# Designing an antibody Fv against a DUF3509 domain-containing protein

The target is a DUF3509 domain-containing protein from an Alphaproteobacteria bacterium.

Target sequence: MSHASNDPMLELLAQSLIAWRIAGSIRRTSGGAILLRAGRKEIRIEPAPNNLPFRWMVGVDGRERGAISLLAVLRQVRAAIDPGYTPNNRVRIAVSPPVPS

Starting Fv, with VH and VL each numbered sequentially: VH: EVQLQESGPGLVKPSETLSLTCTVSGFSLDLYYISWVRQPPGKGLEWLGVMLLLGDTNYNSVFKSRLTISKDNSKNQVSLKLSSVTAADTAVYYCARVGYLPVGIDYWGQGTLVTVSS VL: DIVLTQSPDSLAVSLGERATINCRASESLVFLGLNLLHWFQQKPGQPPKLLIYRASNRASGIPDRFSGSGSRTDFTLTISSLQAEDVAVYYCHQNASTTQTFGGGTKVEIK

A model of the two together, with the target as the first chain:
Amino acid sequence: MSHASNDPMLELLAQSLIAWRIAGSIRRTSGGAILLRAGRKEIRIEPAPNNLPFRWMVGVDGRERGAISLLAVLRQVRAAIDPGYTPNNRVRIAVSPPVPS
Amino acid sequence: EVQLQESGPGLVKPSETLSLTCTVSGFSLDLYYISWVRQPPGKGLEWLGVMLLLGDTNYNSVFKSRLTISKDNSKNQVSLKLSSVTAADTAVYYCARVGYLPVGIDYWGQGTLVTVSS
Amino acid sequence: DIVLTQSPDSLAVSLGERATINCRASESLVFLGLNLLHWFQQKPGQPPKLLIYRASNRASGIPDRFSGSGSRTDFTLTISSLQAEDVAVYYCHQNASTTQTFGGGTKVEIK
């Protein structure tokens, strides 16, 4: 990781994997997306296009969903890679339309 | 300015519940984990648990059956409850921020002494 | 739980001389390629203060005389030239496991 100390999203994800005790790998790609591999999943995190009401796009095995906050990114990542995770706060009105699958 | 402040009763009777609050400022509980650590007088540091961003906790296995950590992001507060206390639970209790840079505990509260007295 | 064993329990060192503190873990502290071992300084009546994170990185504002080394299970904190203000108890800490632990502490005094 050549961008260690001033890459807050990458550091937050690494710290979260430690706390969840989930083995994996994280890197920032040359194109600027974060690629996370854990729990037999491939997660891609990148800034959302400026014309959408999201800050981030989170791809799980190629299926994308928008996120409006870092916490939403963490929730989507955790739900994808941690089979024991039961998000009691998952009942929210979705602000992201389903990505074509 | 990052600040953490512990508050709560300094004296707790045996068998009752110790209850403390950590009030934070200068950072968001949406972005940082909070850990609780205690230190019995004249002894070393004991890690109690950490409150994760998504609202779940990791507890020290020794205290797990008696320990609850919770948070209220709207009040900038993280709470600690330890049930069925004995004199062995007399300690200075700290809350502390878990940082990204560096990874690990980077800021500590002032600490508050809780005495369990029969 | 991962046990951290510090040695010695106490250490007396002359001003300007070298102090060496060891921390040994019962299991490897490597996670995601990182040595998750940290060092704290605690002076009487004060909360602990971060000195070294991830085995060898000095925290902000920590003087160059403090250094950390080691990997996996064996770690060392070195104070290259002890100063009067370095009299304290030093703790190692690991967050490589869901139950985090501290070493028992090493008291450093001036001889």

All structures and binding effects here are model predictions, and experiments might show something different.

## VH Leu52Val

What happens when VH Leu52, in CDR-H2, is shortened to valine? The modelled interaction gets weaker. Leucine rests against the target's Ala19, while the variant has no reliable pose from which to read contacts. Valine is just as nonpolar but branches closer to the backbone, so it may fail to reach so small a partner. The starting design remains the incumbent.

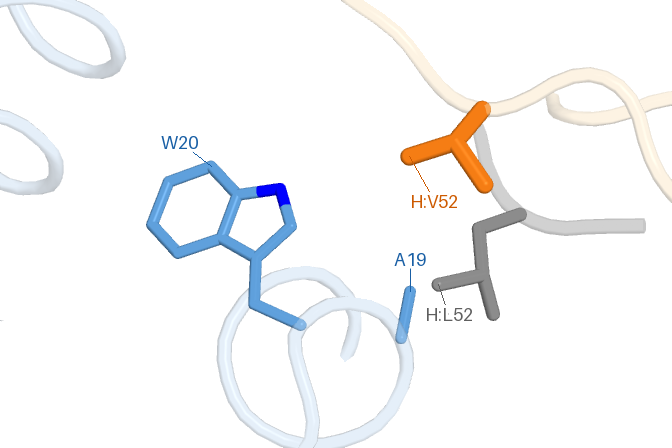
VH Leu52Val near the target's Ala19 and Trp20, with the old side chain in gray, the new one in orange and target residues in blue. Each close-up shows one of several predicted models, with close polar atoms joined by dashes; the text follows the consensus of the predictions, so the two can differ.

## VL Thr98Ala

How does the Fv respond to alanine in place of VL Thr98, in CDR-L3? The modelled interaction gets stronger, and this variant becomes the incumbent. Threonine lies against the target's Arg21, whereas alanine meets both Arg21 and Ala19.

The pose also shifts. VH Asn58 gains a hydrogen bond to Arg21, and VL Phe31 reaches the target's Ala14. VH Gly99 loses its backbone hydrogen bond to the target's Gln15, while VH Leu101 and VL Leu32 leave the target's Ser5 and Leu17, respectively. The smaller side chain probably lets the Fv settle into a better overall fit.

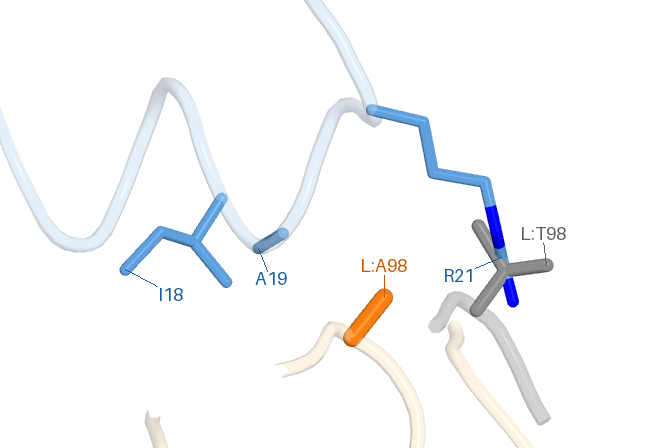
VL Thr98Ala beside the target's Ile18, Ala19 and Arg21.

## VH Asp56Phe and VL Asn57Tyr

What about two aromatic replacements, VH Asp56Phe in CDR-H2 and VL Asn57Tyr in CDR-L2? The modelled interaction becomes far weaker, and the incumbent stays. Asp56 forms a salt bridge with the target's Arg78, while Asn57 has no consistent contact. The variant cannot be placed with confidence. Removing the charge that pairs with Arg78 is the likelier cause, although the tyrosine's share cannot be separated out.

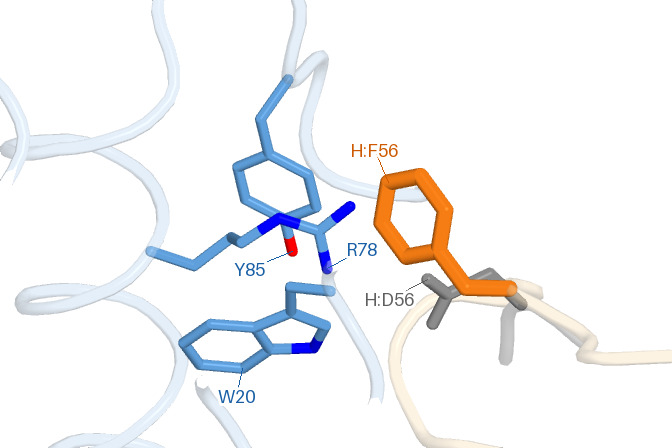
VH Asp56Phe, with the variant laid onto the incumbent's pose, near the target's Trp20, Arg78 and Tyr85.

## VH Asp30Glu, VH Leu31Lys and VL Asn57Thr

Does it matter if CDR-H1 takes Asp30Glu and Leu31Lys while VL takes Asn57Thr? The modelled interaction is about the same, so none is kept. The longer Glu30 turns a glancing contact with the target's Leu71 into proper packing, while Lys31 gives up leucine's faint touch on the target's Leu70. VL position 57 has no steady partner either way. These changes may be too peripheral to matter, or they may cancel.

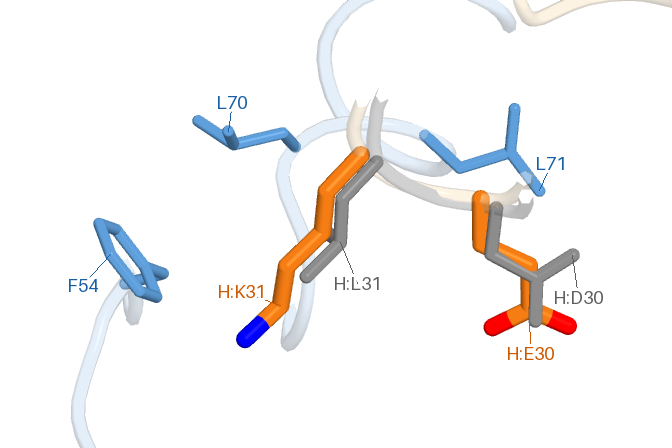
VH Asp30Glu and Leu31Lys near the target's Phe54, Leu70 and Leu71.

## VL Leu32Glu and VL Asn95Asp

What do two acids do, Leu32Glu in CDR-L1 and Asn95Asp in CDR-L3? They weaken the modelled interaction and are dropped. Leu32 sits against the target's Ala14, Ser25 and Ile26. Glutamate keeps the latter two, loses Ala14 and adds a backbone hydrogen bond to the target's His3. At VL position 95, a hydrogen bond to the target's Gln15 persists, though no longer through the backbone. Neither acid finds a salt bridge, so drawing their charges out of water may cost more than it returns. Either could be responsible.

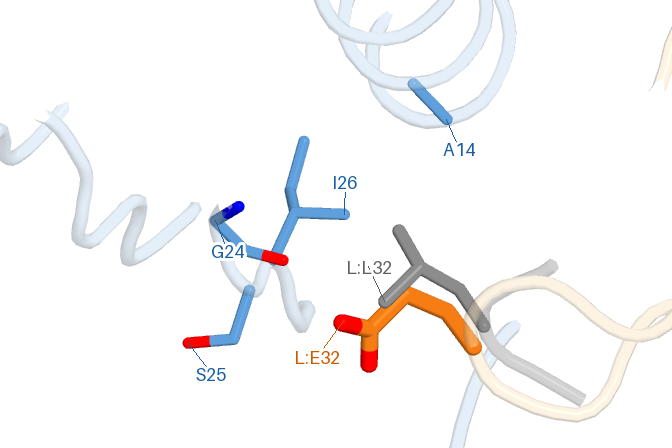
VL Leu32Glu near the target's Ala14, Gly24, Ser25 and Ile26.

## VL Phe31Lys

What follows when VL Phe31, in CDR-L1, becomes lysine? The modelled interaction strengthens, giving a new incumbent. Phenylalanine covers the target's Ala14, Leu17 and Ile18, whereas lysine only grazes Ile18. However, neighbouring VL Leu32 now packs against Leu17 and Ile18, and VH Leu101 picks up the target's Asn6. Exchanging the rigid ring for a flexible chain may let the leucine fit this nonpolar helix surface better. A replacement has to be judged by what its neighbours do as well.

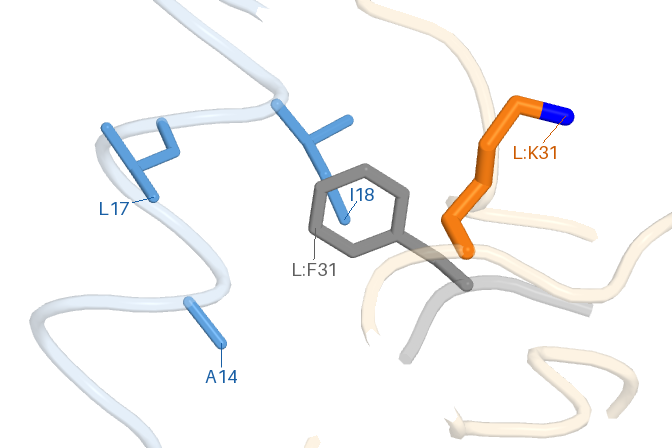
VL Phe31Lys beside the target's Ala14, Leu17 and Ile18.

## VH Asn58Gln

What is the effect of lengthening VH Asn58, in CDR-H2, to glutamine? The result is a weaker modelled interaction, and asparagine stays. Both amides hydrogen-bond to the target's Arg21 and to the backbone of its Ala19, and glutamine even adds packing against Ala19. The contacts therefore do not explain the loss. Perhaps the longer chain makes the same bonds with more strain, or gives up more freedom to do so.

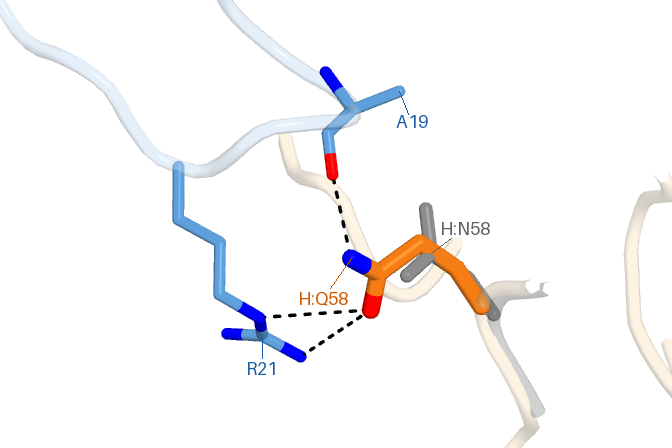
VH Asn58Gln with the target's Ala19 and Arg21.

## VH Tyr33His

How does histidine compare with VH Tyr33, in CDR-H1? The modelled interaction hardly changes, and the incumbent stands. Tyrosine lies against the target's Leu12 and Gln15 and hydrogen-bonds to its Ser16. The shorter histidine holds none of these steadily. This suggests that the tyrosine, for all its contacts, contributes little on balance.

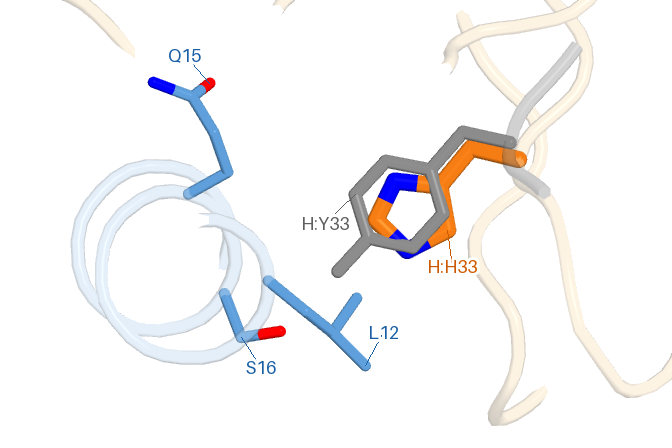
VH Tyr33His near the target's Leu12, Gln15 and Ser16.

## VH Tyr100Ile

And if VH Tyr100, in CDR-H3, becomes isoleucine? Again the modelled interaction holds level, and the replacement is not adopted. Tyrosine meets the target's Pro8, Glu11 and Leu12, and isoleucine keeps Pro8 and Leu12. Elsewhere, VH Tyr33 loses Leu12 and VL Leu32 loses the target's Ile26. Nonpolar bulk against Pro8 and Leu12 seems sufficient, with no special need for a ring or hydroxyl.

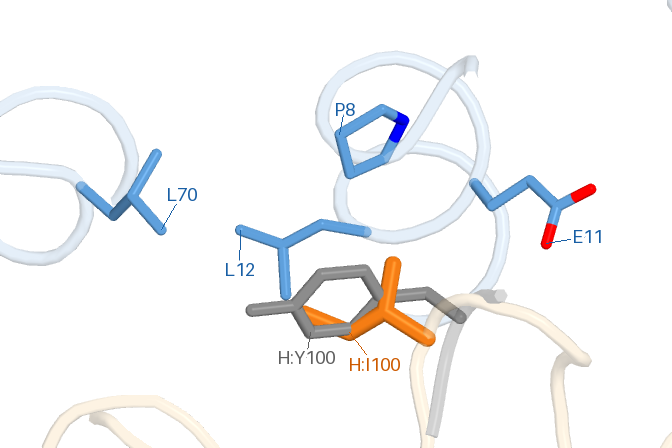
VH Tyr100Ile among the target's Pro8, Glu11, Leu12 and Leu70.

## VL Gly33Ala

What does a methyl group do at VL Gly33, in CDR-L1? Alanine leaves the modelled interaction essentially as it is, so glycine remains. Neither residue has a lasting contact with the target. The loop apparently accommodates the methyl but gives it nothing to pack against.

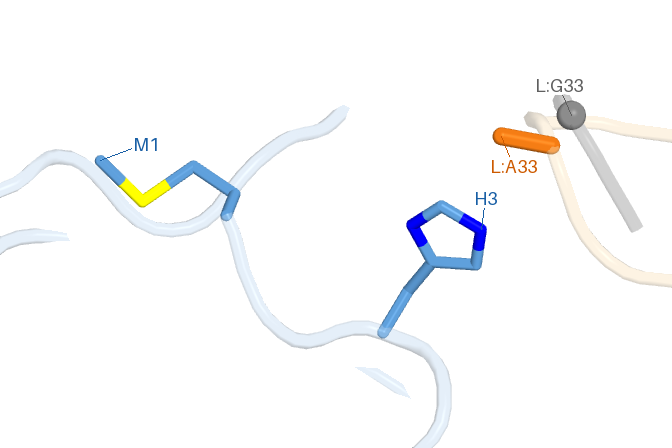
VL Gly33Ala near the target's Met1 and His3.

## VH Asn58Gln and VL Ser97Asp

How does VH Asn58Gln fare alongside VL Ser97Asp, in CDR-L3? The modelled interaction gets weaker, and both are set aside. Gln58 again keeps the hydrogen bonds to the target's Ala19 and Arg21 and packs against Ala19. Ser97 brushes the target's Ile18, and aspartate also brushes Arg21 without forming a salt bridge. VL Thr99 gains a hydrogen bond to Arg21. Since Asn58Gln is unfavorable alone, it could account for the loss, and the aspartate's own effect is unclear.

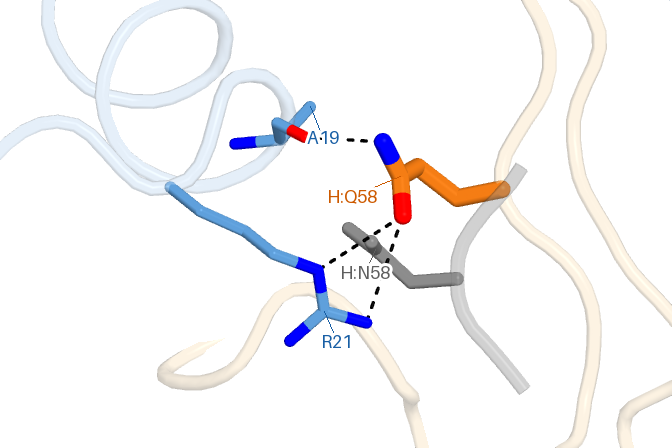
VH Asn58Gln, from the paired variant, beside the target's Ala19 and Arg21.

## VH Val103Pro and VL Leu36Phe

What comes of combining VH Val103Pro, in CDR-H3, with VL Leu36Phe, in CDR-L1? A stronger modelled interaction makes this variant the incumbent. Valine touches the target's Glu11 and Gln15, and proline retains only Glu11. Leu36 scarcely reaches the target's Ile18, whereas phenylalanine packs against it. The larger ring may fill a gap beside Ile18, and proline may steady its loop, but the gain belongs to the pair.

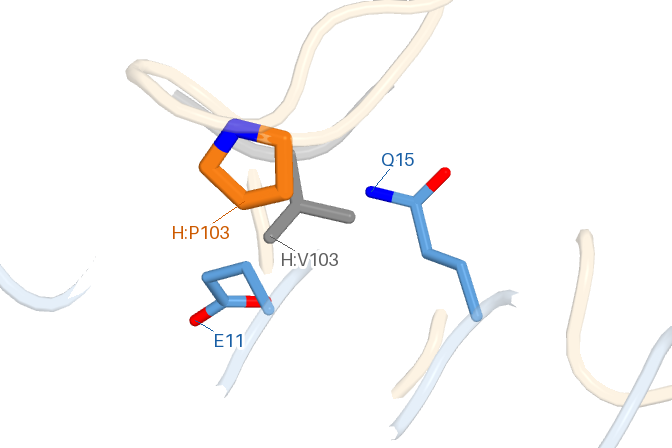
VH Val103Pro beside the target's Glu11 and Gln15.

## VH Asp56Glu

What changes when VH Asp56 becomes glutamate? In the strength of the modelled interaction, very little, and aspartate is retained. Both acids form the salt bridge with the target's Arg78. Set beside the much weaker variant containing Phe56, this suggests that charge matters more here than exact length.

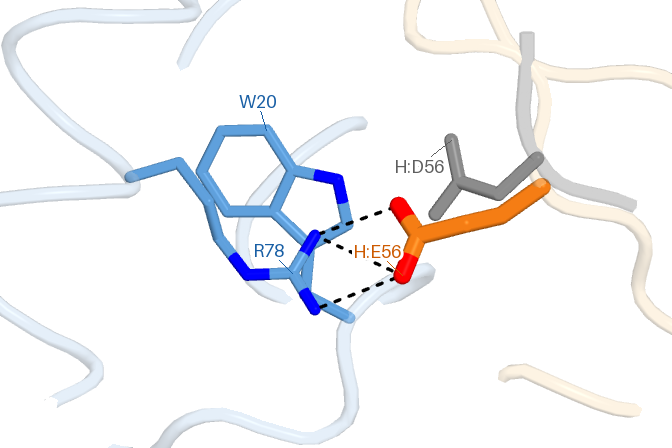
VH Asp56Glu near the target's Trp20 and Arg78.

## VH Leu31Ser, VH Tyr33Ser and VL Asn95Met

Where do two serines in CDR-H1, Leu31Ser and Tyr33Ser, lead when joined by VL Asn95Met? The modelled interaction grows stronger, and all three enter the incumbent. Leu31 by now packs against the target's Leu70, which serine only skims. Ser33 gives up tyrosine's contact with the target's Leu12 and its hydrogen bond to Ser16. VL Asn95 just grazes the target's Gln15 and Ile18, whereas methionine lies firmly against Gln15. Elsewhere, VH Leu53 loses Leu12, and VL Leu32 loses the target's Ser25 and Ile26.

These mostly lost contacts do not readily explain the gain. Earlier variants suggest that VH positions 31 and 33 are tolerant, and methionine's flexible nonpolar chain may fit well along Gln15, but no replacement is isolated.

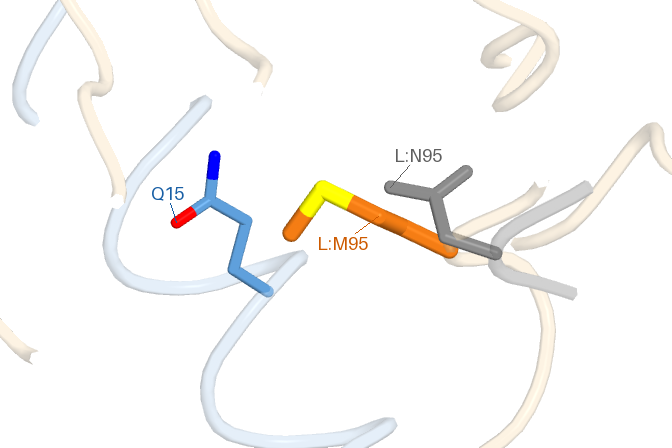
VL Asn95Met beside the target's Gln15.

## VH Leu29Val and VL Asn57Thr

What happens with VH Leu29Val, in CDR-H1, together with VL Asn57Thr? The modelled interaction stays about where it is, as does the incumbent. Neither position holds a steady target contact before or after, which probably explains the indifference. VL Arg54 gains a hydrogen bond to the backbone of the target's Ala4, without evident benefit.

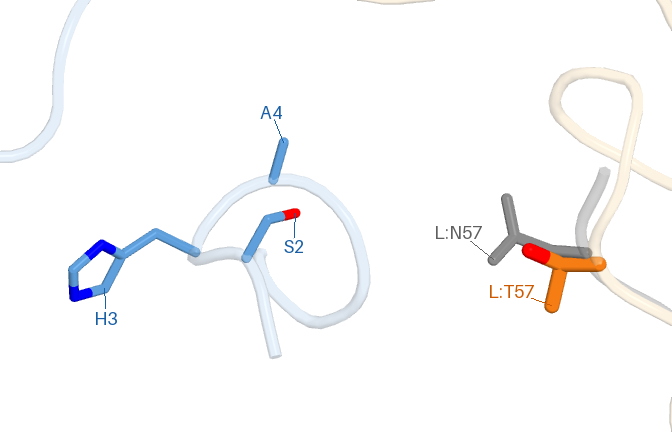
VL Asn57Thr near the target's Ser2, His3 and Ala4.

## The resulting design

The best design carries VH Leu31Ser, Tyr33Ser and Val103Pro, with VL Phe31Lys, Leu36Phe, Asn95Met and Thr98Ala. Its modelled interaction is far stronger than that of the starting design, and its interface is predicted with confidence.

Final sequence: VH: EVQLQESGPGLVKPSETLSLTCTVSGFSLDSYSISWVRQPPGKGLEWLGVMLLLGDTNYNSVFKSRLTISKDNSKNQVSLKLSSVTAADTAVYYCARVGYLPPGIDYWGQGTLVTVSS VL: DIVLTQSPDSLAVSLGERATINCRASESLVKLGLNFLHWFQQKPGQPPKLLIYRASNRASGIPDRFSGSGSRTDFTLTISSLQAEDVAVYYCHQMASATQTFGGGTKVEIK

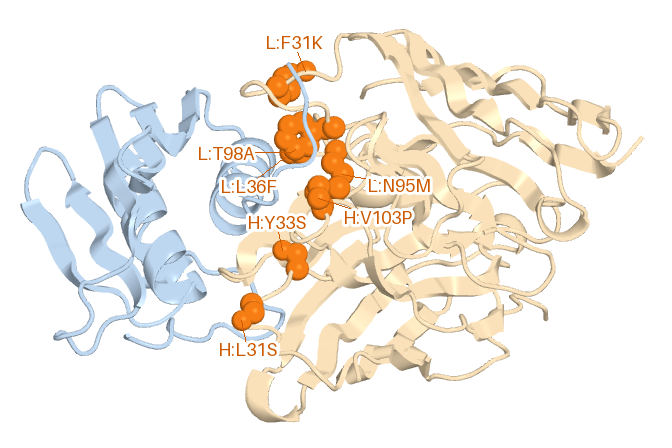
The whole final complex, with the target in pale blue, the Fv in pale orange and side chains that differ from the start as orange spheres.

## What this target wants from a binder

The predictions favor nonpolar cover along the target helix running from Pro8 to Trp20. VH position 100 offers tyrosine or isoleucine to Pro8 and Leu12, VH Leu52 reaches Ala19, and VL Leu32 covers Ala14, Leu17 and Ile18. Beside that leucine, lysine is preferred to phenylalanine at VL position 31, and a small alanine suits VL position 98 against Ala19 and Arg21. VL Phe36 on Ile18, VL Met95 on Gln15 and VH Pro103 on Glu11 are supported only as parts of combinations.

On the target's other contacted helix, the predictions favor an acid of either length at VH position 56, facing Arg78. The short amide of VH Asn58 suits the target's Arg21 and Ala19 backbone. VH Leu54, nestled among the target's Trp20, Leu71, Leu74, Arg75, Arg78 and Tyr85, also looks central, though it is untested here. So is the salt bridge from VL Arg54 to the target's Glu11. Large side chains appear unnecessary at VH positions 31 and 33.

The predictions disfavor shortening VH Leu52 to valine, lengthening VH Asn58 to glutamine, pairing aromatics at VH position 56 and VL position 57, and placing acids together at VL positions 32 and 95. Throughout, they appear to favor side chains that fit their site and leave room for their neighbours over those that merely add contacts.